Designing a minibinder against a major capsid protein

The target was a major capsid protein, modelled with this sequence: MARIDAQLLLSENQAVTGASANSNVIDLGSTGGFMHPLYFDVKLTTPMTSGKITKVKVQSAATEGFDSPADEVEVSVPDSLIQTRACTVAQFFSPIKYGNRYIRLVYTASEAVGGKVFAYMTDGIQVTL

The starting design was a 63-residue minibinder: QSERERRLLEKMRMFRETRRWLDRRERRIQELAGLLAPDEYRALMENIAENREQLQKWWEESQ

Predicted complex (target, then binder):
């Protein structure tokens, strides 16, 4: 059973204003790869006043400062999703293709105003909405 | 060769596990369709479809 704790939390009530925002960094540890794919759940918990999240990307890096980040996966958020109310923005998986230790999410937005995101990583054992 | 075989077997396992996760996710979304706004249902189903494409691409790229 996946439980949400601070070590798996990428965004906690994080504002996504303007064109982009980066989540917290998660340290995957000293190993170069996982035995399992990583699964992500991204929710808009405070609705947008205007604009939308249009894309969510998983980035990884060898260093916590993300000096040379690698793009692991990118998912599009459909234009049909209404983001002036709370909703699930995306639920997706990522391999960690480059064996990097640190990961984060990058939210791309269309000049978003007002929205706040809750996002977490799981090992995929539990299926939730 | 032995390491190459081990990596392939591990990748096959990850592929199957991820496919099962997507199948369960899709089934759950369909079961809860009556509780979702139409736009949210559509977005989640499109997200599943995109994830299936990314899984296939991932499988093919590391051949």
């Amino acid at each position: 059973m996946a439980r949400i704790d601070a070590q798996l939390l990428l965004s906690e009530n994080q504002a996504v204003t303007g064109a982009s925002a980066n989540s917290n960094v998660i340290d995957l540890g000293s190993t170069g790869g996982f035995m399992h794919p990583l699964y992500f759940d991204v929710k808009l918990t405070t609705p947008m006043t205007s604009g939308k999240i249009t894309k969510v990307k998983v980035q990884s890096a060898a260093t916590e400062g993300f000096d040379s980040p690698a793009d692991e996966v990118e998912v599009s958020v459909p234009d049909s999703l209404i983001q002036t109310r709370a909703c699930t923005v995306a639920q997706f998986f990522s391999p960690i293709k480059y064996g990097n230790r640190y990961i984060r999410l990058v939210y791309t937005a269309s000049e978003a105003v007002g929205g706040k995101v809750f996002a977490y990583m799981t090992d995929g054992i539990q299926v939730t909405l | 060769q032995s390491e190459r075989e081990r990596r392939l077997l591990e990748k096959m396992r990850m592929f199957r596990e991820t496919r099962r996760w997507l199948d369960r996710r899709e089934r759950r979304i369909q079961e809860l369709a009556g509780l979702l706004a139409p736009d949210e249902y559509r977005a989640l189903m499109e997200n599943i479809a995109e994830n299936r494409e990314q899984l296939q691409k991932w499988w093919e790229e590391s051949q």

All structures and binding outcomes here were computed, not measured.

D39->N + E50->P: a worse binder, by prediction. Both sites lay in the binder's second helix. N39 kept the aspartate's hydrogen bond to the backbone of target I82 but, being neutral, lost the salt bridge to target R85. P50 gave up the glutamate's contacts with target V75 and S76, and proline may also have distorted the helix. The starting design remained the current lead.

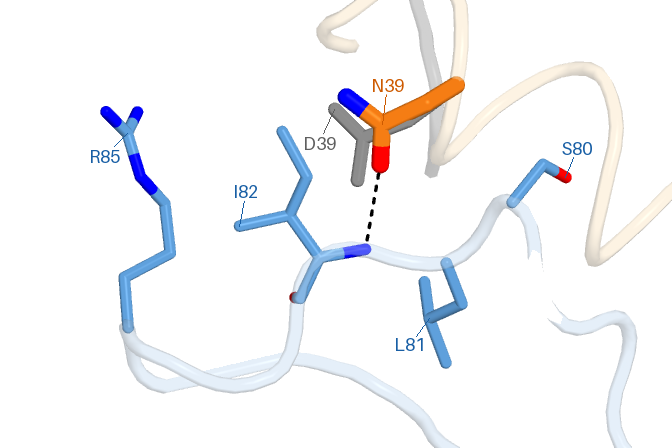
D39->N beside target I82 and R85, with the old side chain gray, the new one orange and target residues blue. The close-ups each come from a single predicted structure, whose polar contacts are dashed; a bond that most other predictions lack is treated as absent in the text.

Let's talk about R13->Q + R25->Y + A43->D. This combination badly hurt predicted binding. The binder's first helix had used R13 and R25 to hydrogen-bond with the target's M35 backbone and Q91, respectively, while A43 in the second helix nestled against target P78 and L81. The variant could not be placed reliably, though a charge against that nonpolar pair was a plausible problem.

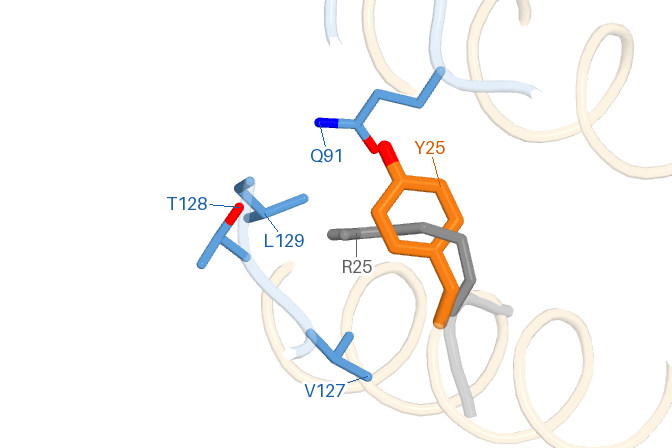
R25->Y near target Q91 and L129, overlaid on the earlier design's pose.

According to the prediction, the W21->H + Q54->F variant bound far worse than the current lead, with no dependable arrangement on the target. W21 in the first helix had rested against target Y39, F92 and G124, and histidine offered a smaller, more polar ring. Q54 in the second helix had hydrogen-bonded to the backbone of target E74, something a phenylalanine side chain cannot do.

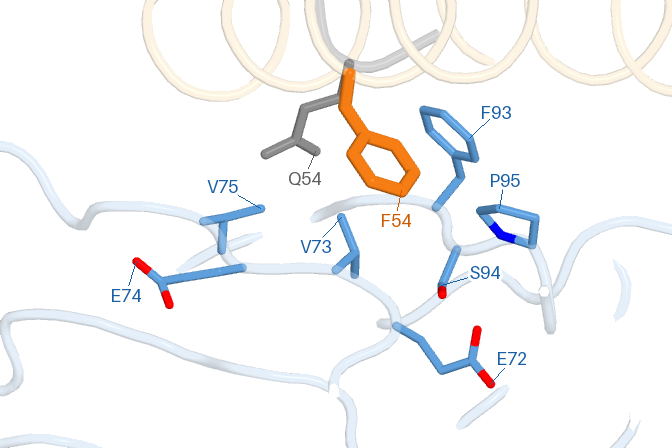
Q54->F near target V73, E74 and F93, overlaid on the earlier design's pose.

In the model, T18->Q + D39->L + N51->M rendered the binder much less sticky, and its position became uncertain. T18 in the first helix had leaned on target F93. N51 in the second had touched target F92 and F93 while hydrogen-bonding to the F93 backbone. Methionine and leucine were ill suited to the polar roles of N51 and D39, so several losses may have added up.

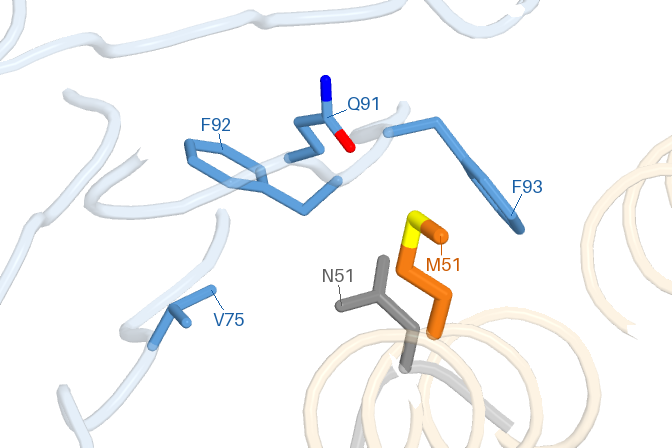
N51->M beside target Q91, F92 and F93.

Looking at R13->W + N51->Y, the computed verdict was strongly unfavorable. No convincing complex emerged. Both substitutions put large rings where side chains had hydrogen-bonded to target backbone, at M35 and F93 respectively. Tyrosine may have been too long for the space the binder's N51 occupied.

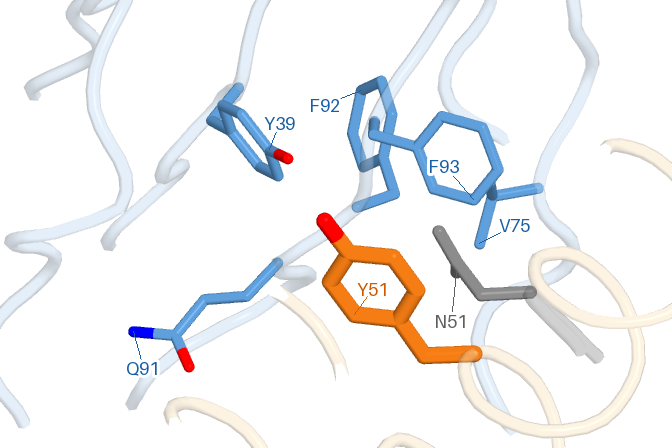
N51->Y beside target Y39, F92 and F93.

With W21->F + A43->V + N51->Q in place, predicted binding was weaker than for the current lead. These were fairly conservative changes: a smaller ring facing target Y39, more bulk facing target P78, and a longer amide facing target F93. The placement was still unreliable, hinting that exact size mattered somewhere among them.

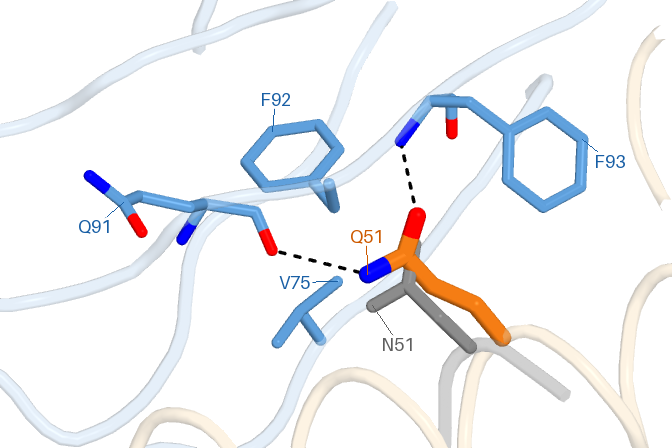
N51->Q beside target V75, F92 and F93.

L44->R + N51->H: a much worse binder in the prediction, with no trustworthy fit. L44 in the second helix had lain against target T88, and arginine brought a long, charged chain to that spot. Histidine can form hydrogen bonds, but perhaps not with the geometry the binder's N51 had offered the target backbone.

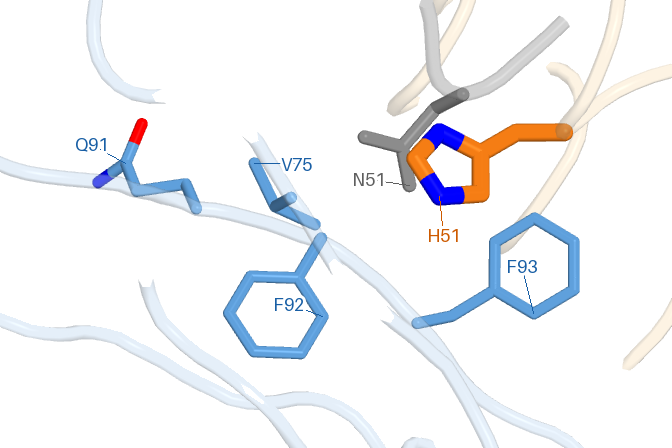
N51->H beside target Q91, F92 and F93.

Let's talk about L44->N + E46->Q + N51->L. Together they sharply reduced predicted binding and left the docking unresolved. Binder position 44 turned polar opposite target T88, and position 46, which had touched target P78, lost its charge. Leucine at 51 roughly matched asparagine in size but could not supply its side-chain hydrogen bond.

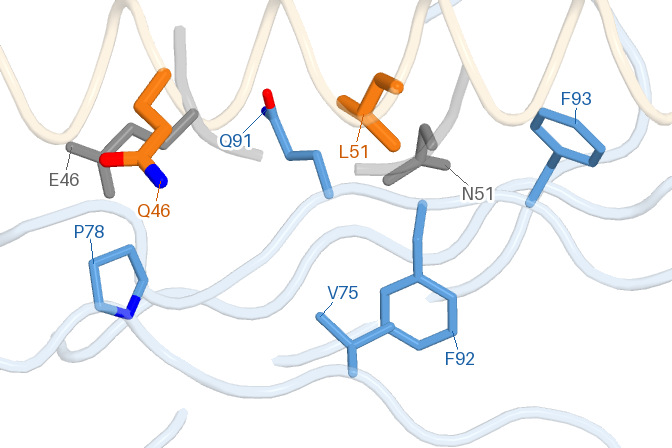
N51->L + E46->Q near target F92, F93 and P78.

The prediction had the M14->L + E46->P variant binding far worse than the current lead. M14 in the first helix had touched target P37, and leucine preserved its nonpolar character. With no reliable structure to inspect, proline was the likelier suspect, since it removed a backbone hydrogen bond within the binder's second helix.

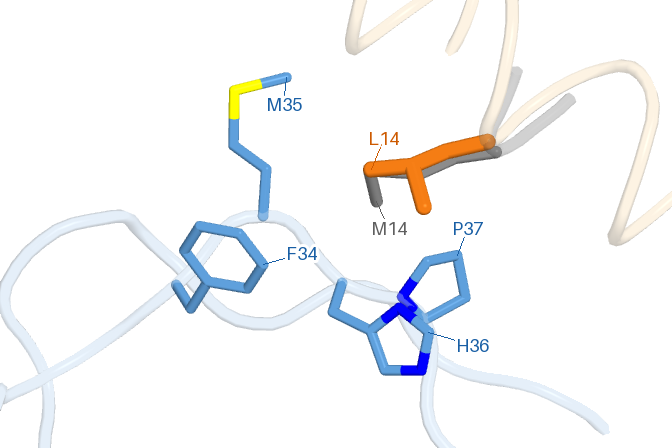
M14->L beside target M35, H36 and P37.

E17->L + R28->W rendered the modelled binder far less sticky, with no well-defined bound position. Both sites were in the first helix, where E17 had only grazed target H36, P37 and Y39, and R28 had brushed target V127. Such faint contacts did not explain so large a drop.

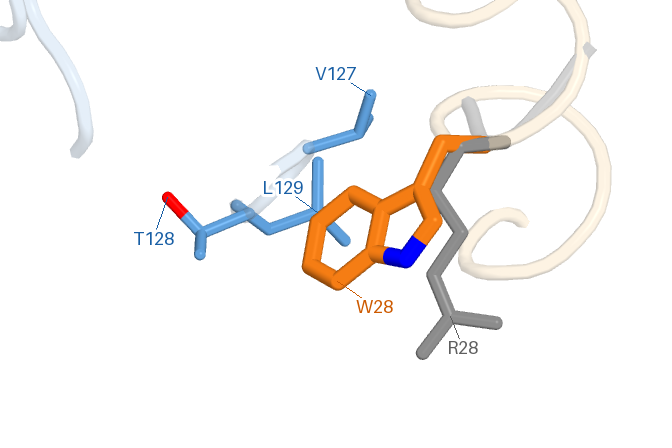
R28->W near target V127 and L129, overlaid on the earlier design's pose.

Looking at R25->W + D39->N + Q54->V, the predicted verdict was heavily unfavorable, and the complex was poorly defined. Each substitution replaced a residue that had made a polar link to the target: R25 to Q91, D39 to R85 and Q54 to the E74 backbone. Their individual costs could not be separated.

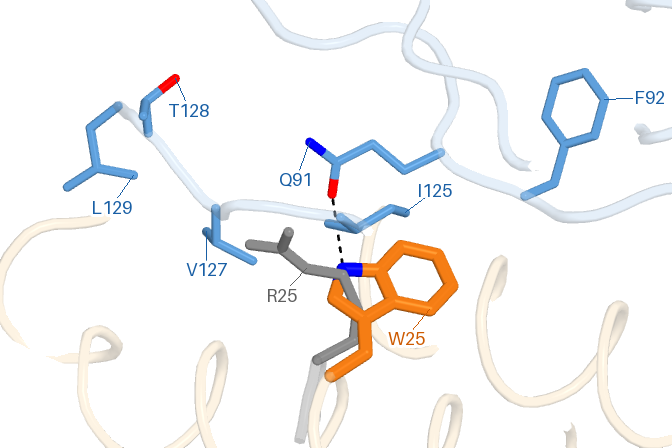
R25->W beside target Q91, V127 and L129.

With A37->Y + W58->F in place, predicted binding was stronger than for the current lead. A37, in the loop between the binder's helices, had hardly reached target R85, whereas tyrosine lay against it, a common pairing of ring and arginine. F58 in the second helix kept tryptophan's contacts with target P95 and K97 and added target M35. These gains apparently outweighed the binder's E40 losing its hold on target L81, C87 and T88. This variant became the current lead.

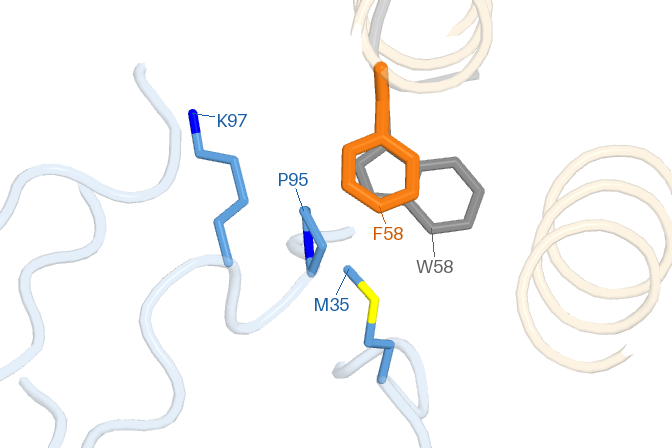
W58->F beside target M35, P95 and K97.

R13->N + R25->Q + E50->H: essentially no change in predicted binding. Binder R13 no longer had a steady partner, and N13 found none. Q25 retained the hydrogen bond to target Q91 and added one to the target's V127 backbone. H50 traded contacts with target V75 and S76 for a bond to the target's E74 backbone. The exchanges seemed to balance, and the lead stood.

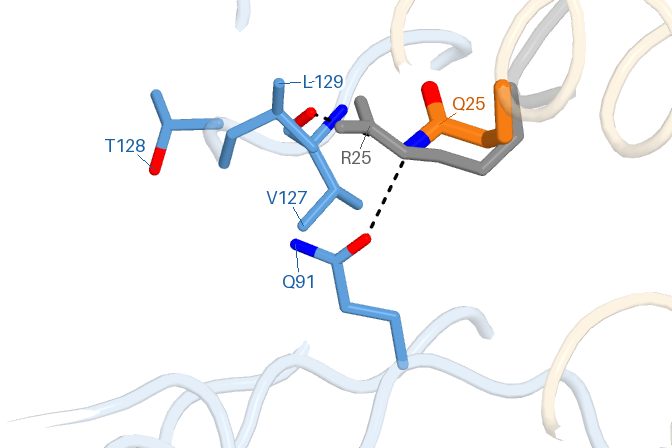
R25->Q beside target Q91 and V127.

Let's talk about R13->W + R25->M. The pair left predicted binding about the same. W13 gained contacts with target F34 and H36, while M25 exchanged the hydrogen bond to target Q91 for packing against target Q91, F93 and V127. Neighboring binder residues gained and lost contacts, and the lead stayed. Tolerance of W13 here cast suspicion on N51->Y in their earlier pairing, although the lead had since changed.

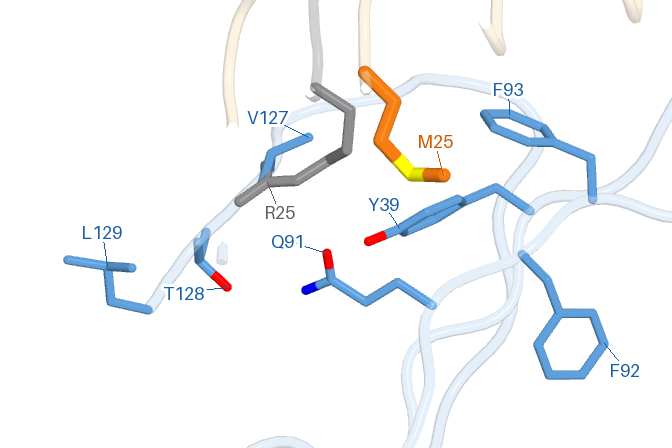
R25->M beside target Q91, F93 and V127.

According to the prediction, the N47->D + N51->D variant bound far worse than the current lead and had no credible placement. These asparagines, a turn apart on the second helix, had hydrogen-bonded to the backbone of target Q91 and F93. Aspartate has nearly the same shape, but it is charged and its side chain cannot normally donate a hydrogen bond. That pointed to a need for neutral amides at one or both sites.

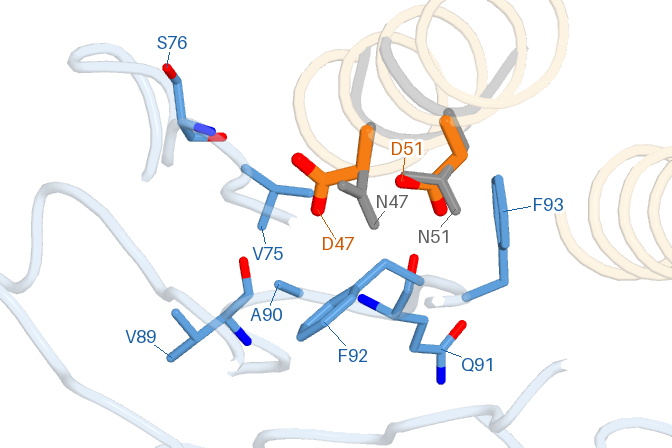
N51->D + N47->D near target Q91, F92 and F93, overlaid on the earlier design's pose.

In the model, R24->N + R42->I + A43->V rendered the binder less sticky. N24 in the first helix lost arginine's faint contact with target I125. In the second helix, R42 had skimmed target S80, I42 reached target P78, and V43 still touched target P78 and L81. Binder E40 regained contacts while F58 lost target K97, so the extra bulk may have shifted the helix, but the contacts gave no clear cause.

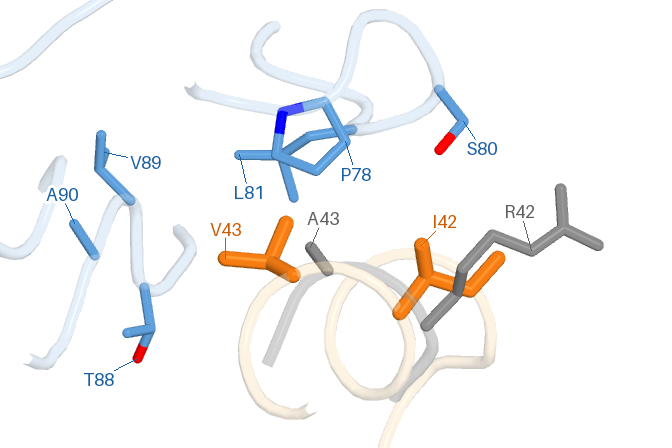
A43->V + R42->I beside target P78, S80 and L81.

Looking at W21->L + R28->A, the computed verdict was favorable. Tryptophan had covered target Y39 and F92, while leucine met target F93 and G124 instead. R28 had lacked a steady partner, and alanine just brushed target L129. Binder residues 14, 17 and 18 picked up contacts around target H36 and P37, suggesting that smaller side chains let the first helix settle differently. Both substitutions entered the current lead.

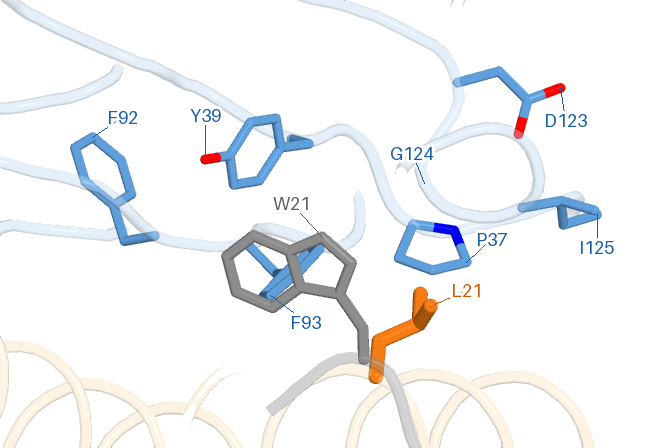
W21->L among target Y39, F92, F93 and G124.

With A43->D + Q54->K in place, predicted binding was far weaker than for the current lead, and the fit was again uncertain. Binder Q54 now only grazed target V73 and E74, and lysine might have been expected to suit that glutamate. Aspartate once more set a charge against target P78 and L81, making it a recurring, though never isolated, suspect.

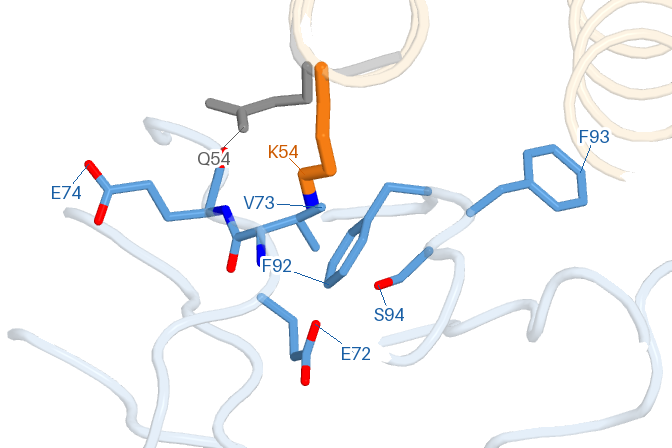
Q54->K near target V73 and E74, overlaid on the earlier design's pose.

T18->V + L21->W + Q54->N: a better binder, by prediction. Replacing threonine's hydroxyl with a methyl, V18 kept target P37 and added target Y39 and F93. The restored W21 returned to target Y39 and F92. N54, shorter than glutamine, pressed against target V73 and F93 and hydrogen-bonded to the target's E74 backbone. Binder E40 also gained a salt bridge with target R85. No single substitution could claim the credit, and all were kept.

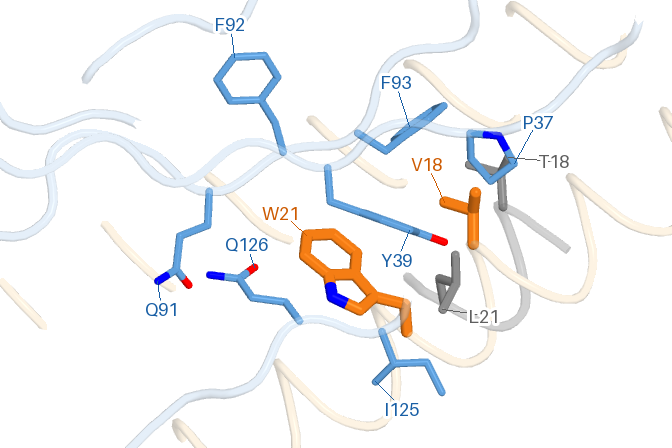
L21->W + T18->V beside target P37, Y39, F92 and F93.

That variant was the best overall, predicted to bind far better than the start with a confidently modelled interface. It carried T18->V + R28->A + A37->Y + Q54->N + W58->F in this sequence: QSERERRLLEKMRMFREVRRWLDRRERAIQELAGLLYPDEYRALMENIAENRENLQKFWEESQ

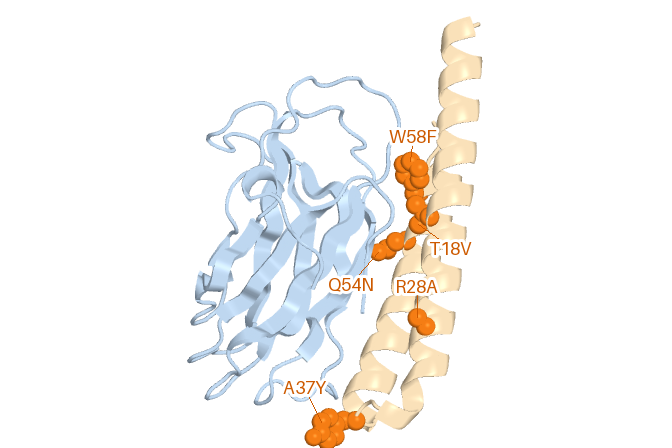
The final complex, with the target pale blue, the binder pale orange and side chains that differ from the start as orange spheres.

The predictions favored a binder that combined nonpolar packing with hydrogen bonds to the target's strand backbone. Neutral amides at binder positions 47, 51 and 54 reached target Q91, F93 and E74. Every variant replacing N51 fared worse, although each carried other substitutions too. The packing came from binder M14, V18, W21 and L55 over target P37, Y39, F92 and F93, with leucine also workable at 21 and F58 against target P95 and K97.

Around target R85, the favored arrangement was an aromatic ring at binder position 37 and acids at 39 and 40. Position 43 did best as a small alanine against target P78 and L81, while positions 13, 25 and 50 allowed some variety. The predictions argued against proline in the second helix, charge or bulk at 43, acids at 47 and 51, and assuming that larger hydrophobic residues at the interface's edge would help.